# A nanobody against HpaR, edit by edit

The surface covered by this nanobody lies on HpaR, the homoprotocatechuate degradation operon regulator of Gammaproteobacteria. It consists of short strands, their adjoining loops and the edges of nearby helices, and it mixes hydrophobic and charged side chains.

Target sequence: MEANQIEKLSEATERPQPPATRRALPMALLQARESVMSRFRPVLHEHGITEQQWRVMRVLSENDVLTAMAISEQANIFASSLSRILKTLEKHGLVVRLKSVDDARLTLIRLTEEGHDIIDQIAPESLSIYAKLEEELGGGERIELLISMLNELTELHHK

Starting binder sequence: QVQLQESGGGLVQAGGSLRLSCAASGSTSNIVLVDWDRQAPGKQRELVATITSGGGTLYADSVKGRFTISRDNAKNTVYLQMNSLKPEDTAVYYCNAITLLPGGKLPRYWGQGTQVTVSS

Modelled complex:
């Protein structure tokens, strides 16, 4: 059988294939996120907080006060998961819930002083981890390129 | 748009009292919370007290039991009653209001500040 016929048969019978799992964009993003977050977990664990609790606390520290809906959006946490996270944080004295008179369903959430203190305690270690990650990835210019490409991906609309 | 005007600051001896006022004007029906913050020279601004439109309050640990925040809705005015004042309370005190807009947006408006000086 001639090489041309083998090549034609291969092309005719091959089905379109998605990229291999390791190189598929969704899986690559998931694995990269996990690799990054695994560096922070020991630090968070030492302070008795989970990754999702940390994301909520960071969003609140940057915005001072938010509705639960705004936290869900900015921290990328589903509403049902967020409800449990906020209940735990409140129980531990790290956030407070403040009710608005004009809308009984509207609850404002704010960090307590203890919540801010935990962020301040973690911040030096977090910066150290980020600096090491930046060095391992090839420096600040390379990290900025990666972040820029991820932001572009995030800004794409799919309708 | 919300405008805030503080008043009632001044010089007082340690152990004394002052009452700060924060008068709001403009689109005041959208206000969901009012904070009193303070900033001492060379220090970061810190939250002192909060009152929500529902009457919920929050106080910094350093002022709990000495300061009381309250609201008079008819006058669109929030008060901070400061008792048992200490030299450490010396700062510029700012009121600020958070409004709720469509889409869950929470813009904040600041007053100009009023100086409180506590002499020992």
């Amino acid at each position: 059988m001639e090489a041309n016929q083998i090549e034609k048969l291969s092309e005719a019978t091959e089905r379109p294939q998605p990229p291999a799992t390791r190189r598929a964009l969704p899986m690559a993003l998931l694995q990269a996120r996990e690799s990054v977050m695994s560096r922070f977990r020991p630090v968070l664990h030492e302070h008795g907080i989970t990754e999702q609790q940390w994301r909520v606390m960071r969003v609140l520290s940057e915005n001072d006060v938010l509705t639960a809906m705004a936290i869900s959006e900015q921290a990328n946490i589903f509403a049902s998961s967020l409800s449990r996270i906020l209940k735990t944080l409140e129980k531990h004295g790290l956030v407070v819930r403040l009710k608005s008179v004009d809308d009984a369903r509207l609850t404002l959430i704010r960090l307590t002083e203890e919540g801010h203190d935990i962020i301040d305690q973690i911040a030096p270690e977090s910066l150290s981890i980020y600096a090491k990650l930046e060095e391992e990835l090839g420096g600040g210019e390379r990290i900025e390129l990666l972040i820029s490409m991820l932001n572009e991906l995030t800004e794409l609309h799919h309708k | 748009q919300v405008q805030l005007q503080e008043s009632g600051g001044g010089l007082v001896q340690a152990g004394g009292s002052l009452r700060l006022s924060c008068a709001a004007s403009g689109s005041t029906s959208n206000i969901v919370l009012v904070d009193w913050d303070r900033q001492a020279p060379g220090k970061q601004r810190e939250l002192v007290a909060t009152i929500t439109s529902g009457g919920g309050t929050l106080y910094a640990d350093s002022v709990k039991g000495r300061f009381t925040i309250s609201r008079d809705n008819a006058k669109n005015t929030v008060y901070l009653q400061m008792n048992s004042l200490k030299p450490e309370d010396t700062a510029v005190y700012y009121c600020n209001a958070i409004t709720l807009l469509p889409g869950g947006k929470l813009p904040r408006y600041w007053g100009q500040g009023t100086q409180v000086t506590v002499s020992s």

Residues are numbered sequentially along each chain, without an antibody numbering scheme. All structures and outcomes here were computed, and none was measured. Each variant was built on and compared with the template, meaning the best design up to that point.

## CDR1 and CDR2 along the target's strands

The first variant combined L33N, T52H and S53A, and was predicted to be a large loss for binding. In the template, binder Leu33 rested on target Leu108. Binder Thr52 lay against target Leu98 and hydrogen-bonded to the backbone of Lys99, while binder Ser53 only grazed target Ser100 and Val101. The variant could not be placed reliably on the target, so its contacts were unknown and no single edit could be blamed.

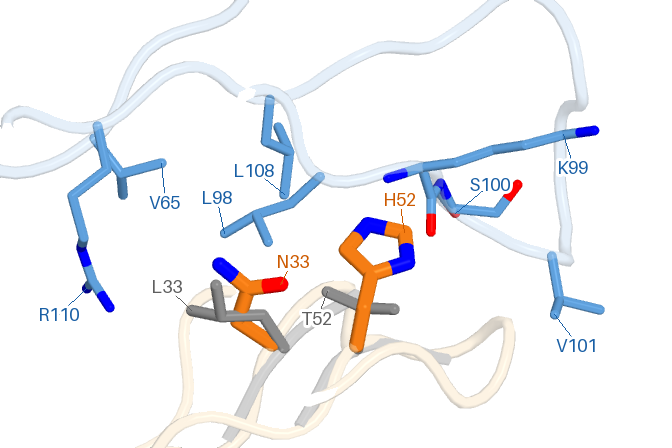
T52H and L33N are laid onto the earlier pose near target Leu98, Lys99 and Leu108, with old side chains gray, new ones orange and target residues blue. These views use one predicted model apiece and draw its polar contacts as dashes; a bond that most other predictions lack is treated as absent in the text.

G56D was predicted to leave the binder better able to bind. Binder Gly56 had made no consistent contact, whereas Asp56 sat against target Leu98 and hydrogen-bonded to the Lys99 backbone. A carboxylate is a good acceptor for a backbone NH, so the edit probably gave CDR2 an extra anchor. This variant became the template.

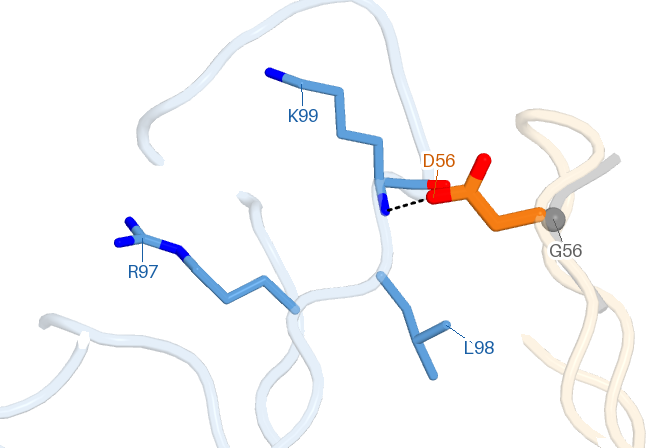
G56D is shown with target Arg97, Leu98 and Lys99.

With D56K, the modelled interface was far worse than the template's. The lysine still touched target Leu98, but its hydrogen bond went to the backbone of Arg97 instead of Lys99, and binder Thr52 lost its own bond to Lys99. A long, positive donor seemed a poor substitute for a short acceptor on this basic stretch of the target. Asp56 stayed.

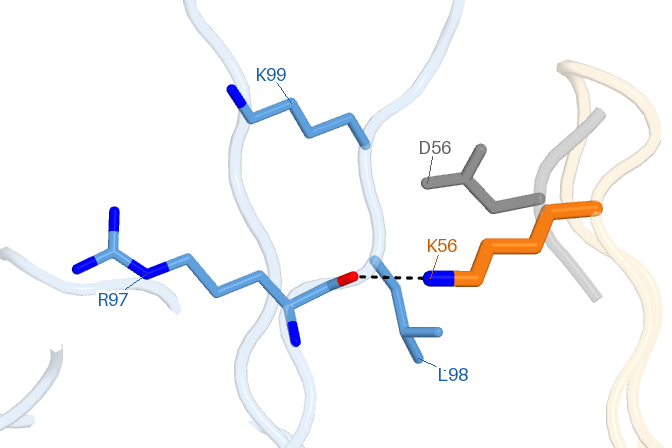
D56K is shown with target Arg97, Leu98 and Lys99.

With L33A, T52S and L58Y built in together, the target was expected to find the binder a tighter partner. Binder Ala33 kept only a glancing contact with target Leu108, and Ser52 did the same jobs as the threonine before it. Binder Tyr58 retained the leucine's contact with target Val96, reached Thr112 and hydrogen-bonded to the Glu113 backbone.

Elsewhere, binder Gly54 gained a backbone-to-backbone bond with target Lys99, and binder Leu106 met target Val65, although binder Thr50 lost its bond to target Arg110. Tyrosine's hydroxyl-tipped ring plausibly suited a site with both hydrophobic and polar partners, but its share of the gain was not isolated. All three edits entered the template.

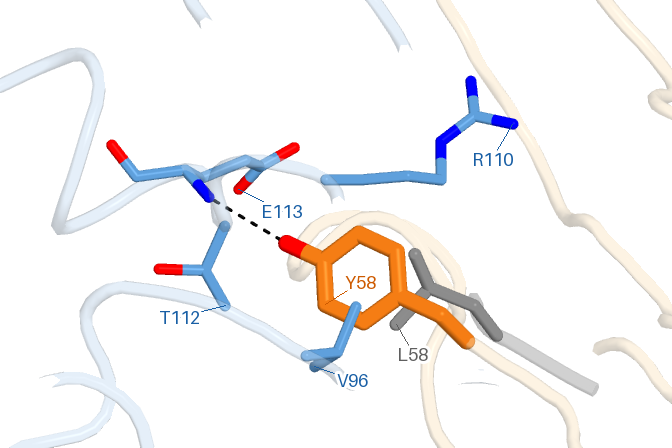
L58Y is shown with target Val96, Arg110, Thr112 and Glu113.

## Around target Asp64 and Arg110

Under R108K, predicted binding was essentially preserved. Like the arginine, binder Lys108 formed a salt bridge with target Asp64 while lying near the similarly charged target Arg110. Either positive side chain apparently served, and the template kept Arg108.

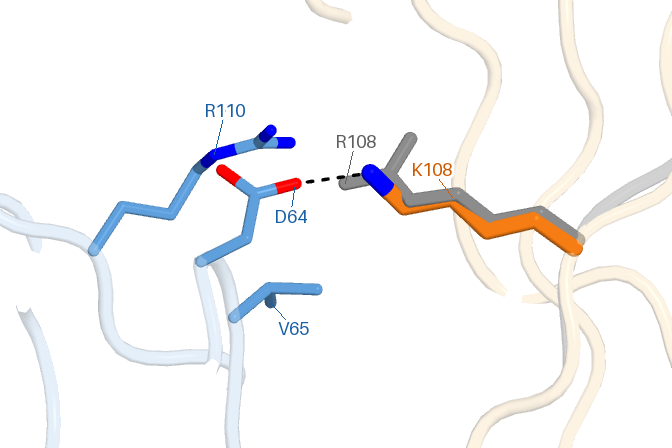
R108K is shown with target Asp64, Val65 and Arg110.

Relative to the template, T50L strongly disfavored complex formation in the model. Binder Thr50 had only brushed target Leu98 and Arg110. Leucine pressed against both, while binder Asp61 lost its packing against target Glu113. The larger, nonpolar side chain may have wedged the surfaces apart, a reminder that added contact need not mean a better fit. Thr50 was retained.

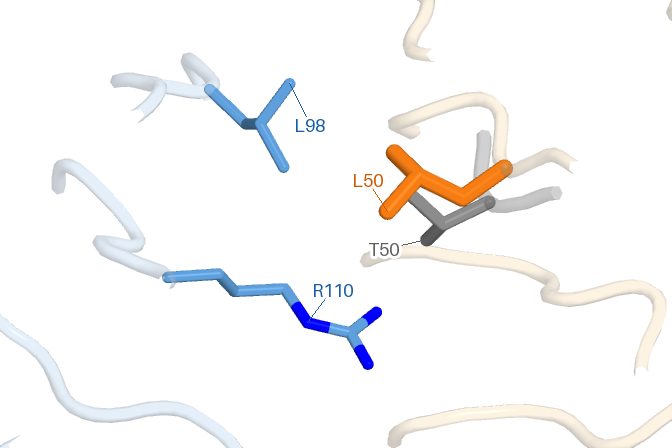
T50L is shown with target Leu98 and Arg110.

R108W was a predicted loss for binding. The binder's tryptophan lay against target Asp64 and Val65, but the salt bridge was gone. Given that lysine had been tolerated, the charge pair was probably worth more than aromatic packing, even with the repulsion from target Arg110 removed. The edit was dropped.

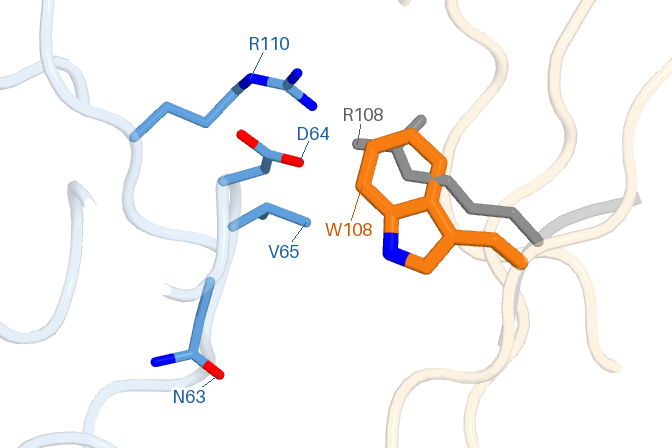
R108W is shown with target Asn63, Asp64, Val65 and Arg110.

## Contacts and neighbors across the three CDRs

The variant carrying V34D, Y58S and L106I was predicted to be much less able to bind. Binder Val34 had no lasting target contact, Tyr58 spanned target Val96, Thr112 and Glu113, and binder Leu106 nestled among target Val65, Leu66 and Leu108. No dependable pose emerged. Losing the ring, reshaping the leucine or putting a charge at a position that usually faces the nanobody core could each have contributed. None was kept.

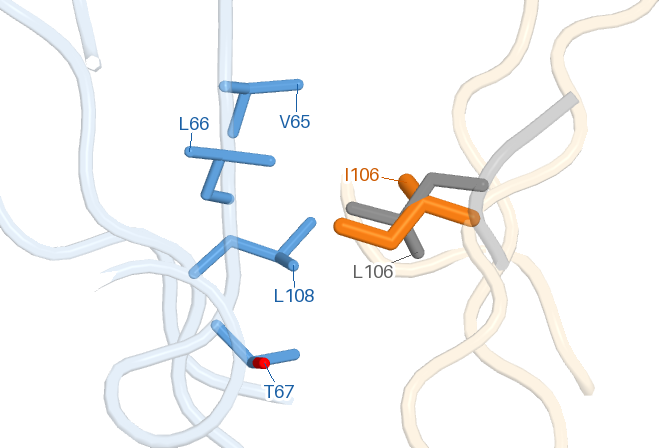
L106I is shown with target Val65, Leu66, Thr67 and Leu108.

With G55E, the computed interface was about as good as the template's. Binder Gly55 had just skimmed target Lys99, and the glutamate found no stable partner. An acid placed near a lysine thus did not guarantee a salt bridge. Gly55 remained.

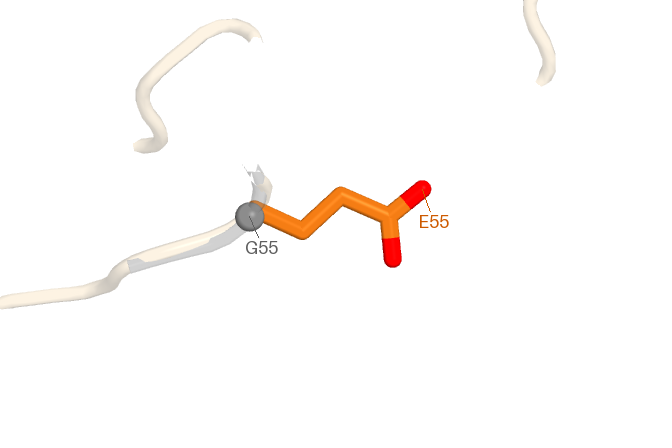
G55E is shown with no target residue near enough to draw.

D35S was expected to make the binder a far looser partner. Binder Asp35 had formed a salt bridge with target Arg110, and the serine variant yielded no trustworthy pose. Because this edit was made alone, it suggested that the bridge was central to the interface, outweighing the aspartate's closeness to target Asp64 in the starting design. Asp35 was kept.

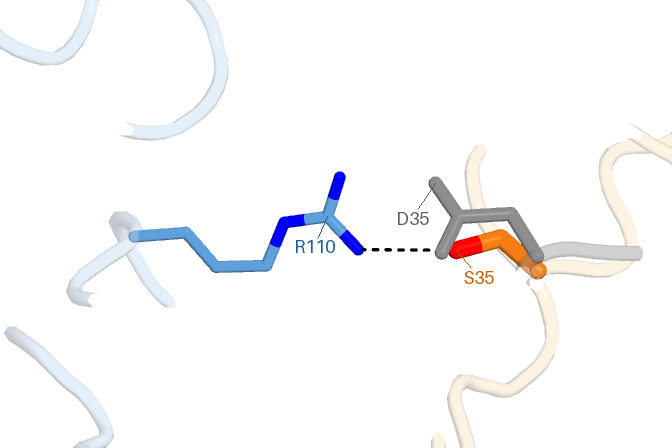
D35S is shown with target Arg110.

Predicted binding improved under P107R. Neither proline nor arginine at this binder position touched the target consistently, so direct contacts did not explain the gain. However, binder Thr50 regained its hydrogen bond to target Arg110 and packed against it, and the backbone of binder Gly104 bonded to target Thr67. Binder Ser53 lost a bond to target Ser100. Removing the rigid proline may have let CDR3 settle differently. This variant became the template.

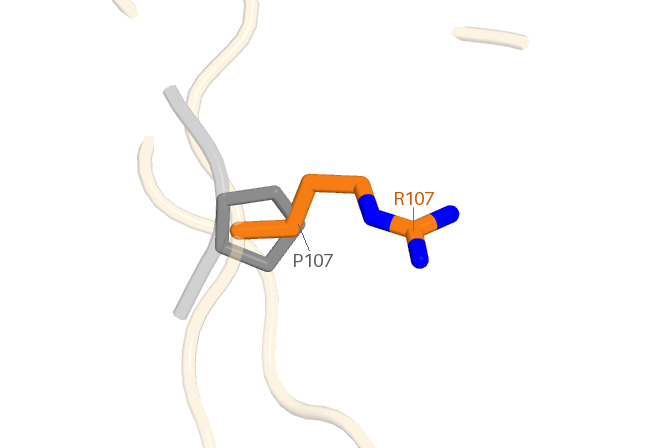
P107R is shown with no target residue near enough to draw.

## CDR2 beside target Leu98

Relative to the template, S52F strongly disfavored the modelled complex. Binder Ser52 had fitted against target Leu98 and bonded to the Lys99 backbone. Phe52 instead met target Val65, Leu66, Thr67 and Ala70, with the binder in a different pose. The ring had no hydroxyl to offer and probably could not fit the original site. Ser52 stayed.

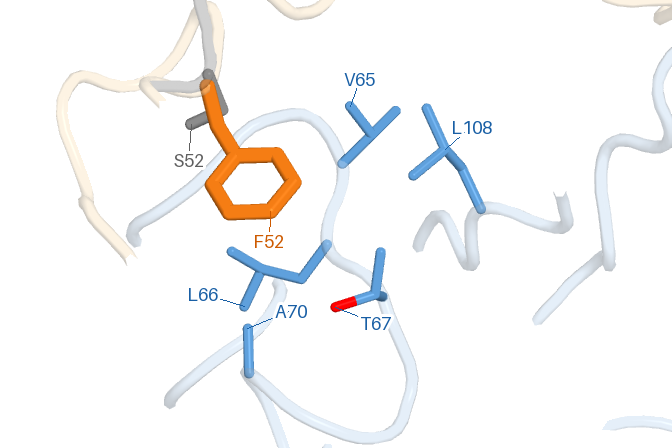
S52F is shown with target Val65, Leu66, Thr67, Ala70 and Leu108, with the old binder laid onto the new pose.

Together, S52R, G55D and Y58V were a large predicted loss for binding. They replaced the binder's small serine beside target Leu98, the glycine near target Lys99 and the tyrosine reaching target Glu113. No convincing pose was found. Since an acid at position 55 had been tolerated, the other two edits were likelier causes, though this was not tested separately. The template was unchanged.

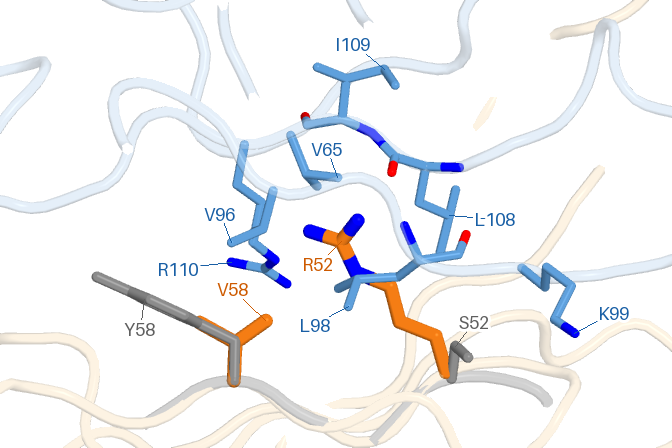
Y58V and S52R are laid onto the earlier pose near target Val96, Leu98, Lys99 and Arg110.

The variant with S52Y, S53N and L100W was also predicted to be much less able to bind. In the template, binder Ser52 and Ser53 bonded to the backbones of target Lys99 and Ser100, and binder Leu100 touched target Leu106. The new placement was too uncertain to interpret. The result fitted the pattern of bulky residues faring badly at position 52, but the other edits could also have mattered. None was carried forward.

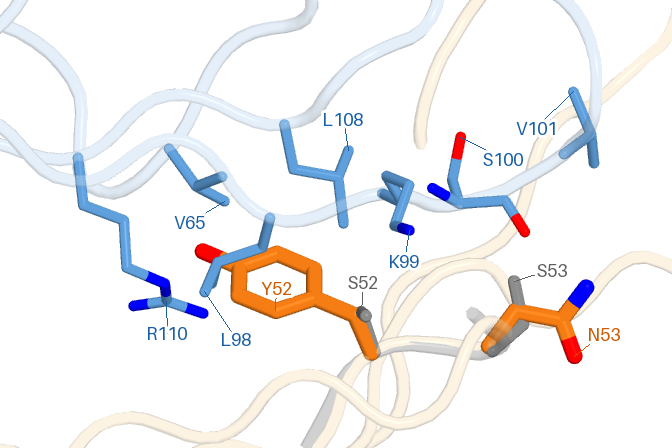
S52Y and S53N are laid onto the earlier pose near target Leu98, Lys99, Ser100 and Val101.

With T50I, the predicted interface was far worse than the template's. Isoleucine packed against target Leu98 and Arg110 but could not make the threonine's hydrogen bond to Arg110. Binder Tyr58 and Asp61 also lost their bonds to target Glu113, and binder Glu46 came near that same acid. As with leucine, extra nonpolar bulk seemed to disturb the Glu113 end of the interface. Thr50 stayed.

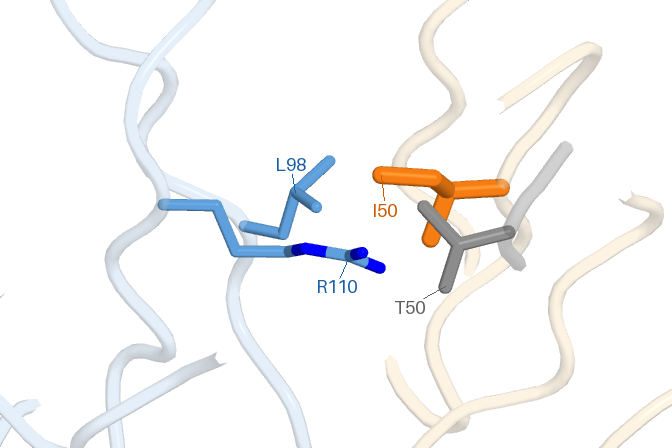
T50I is shown with target Leu98 and Arg110.

## What the target wants from a binder

The best design overall carried L33A, T52S, G56D, L58Y and P107R. Its interface was confidently modelled and predicted to be far better than the starting one.

Final binder sequence: QVQLQESGGGLVQAGGSLRLSCAASGSTSNIVAVDWDRQAPGKQRELVATISSGGDTYYADSVKGRFTISRDNAKNTVYLQMNSLKPEDTAVYYCNAITLLPGGKLRRYWGQGTQVTVSS

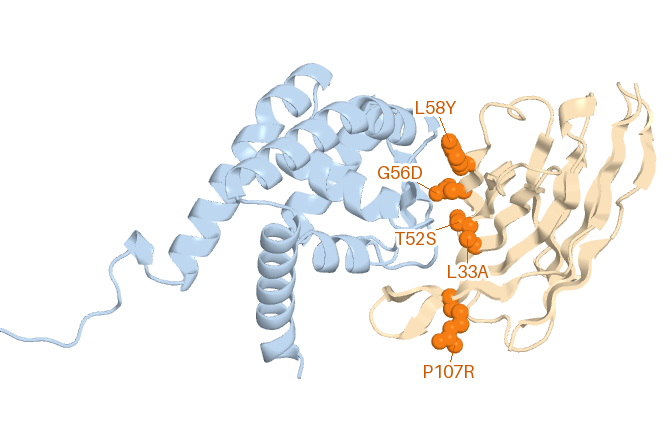
The whole final complex is shown with the target pale blue, the binder pale orange and side chains that differ from the start as orange spheres.

The predictions favor two charge pairs: binder Asp35 with target Arg110, and arginine or lysine at binder position 108 with target Asp64. In CDR2 they favor small hydroxyl side chains, with Thr50 facing target Arg110 and serine or threonine at 52 bonding to the target's Lys99 backbone, joined there by binder Asp56.

The best model also placed binder Tyr58 across target Val96, Thr112 and Glu113, and binder Leu106 on the patch around target Val65, Leu66 and Leu108, although neither position was tested alone. Away from direct contact, binder position 107 did better as arginine than as proline, and position 55 tolerated glutamate.

The predictions argue against larger hydrophobic residues at binder position 50, bulky ones at 52, lysine at 56, and removing the charge at 35 or 108.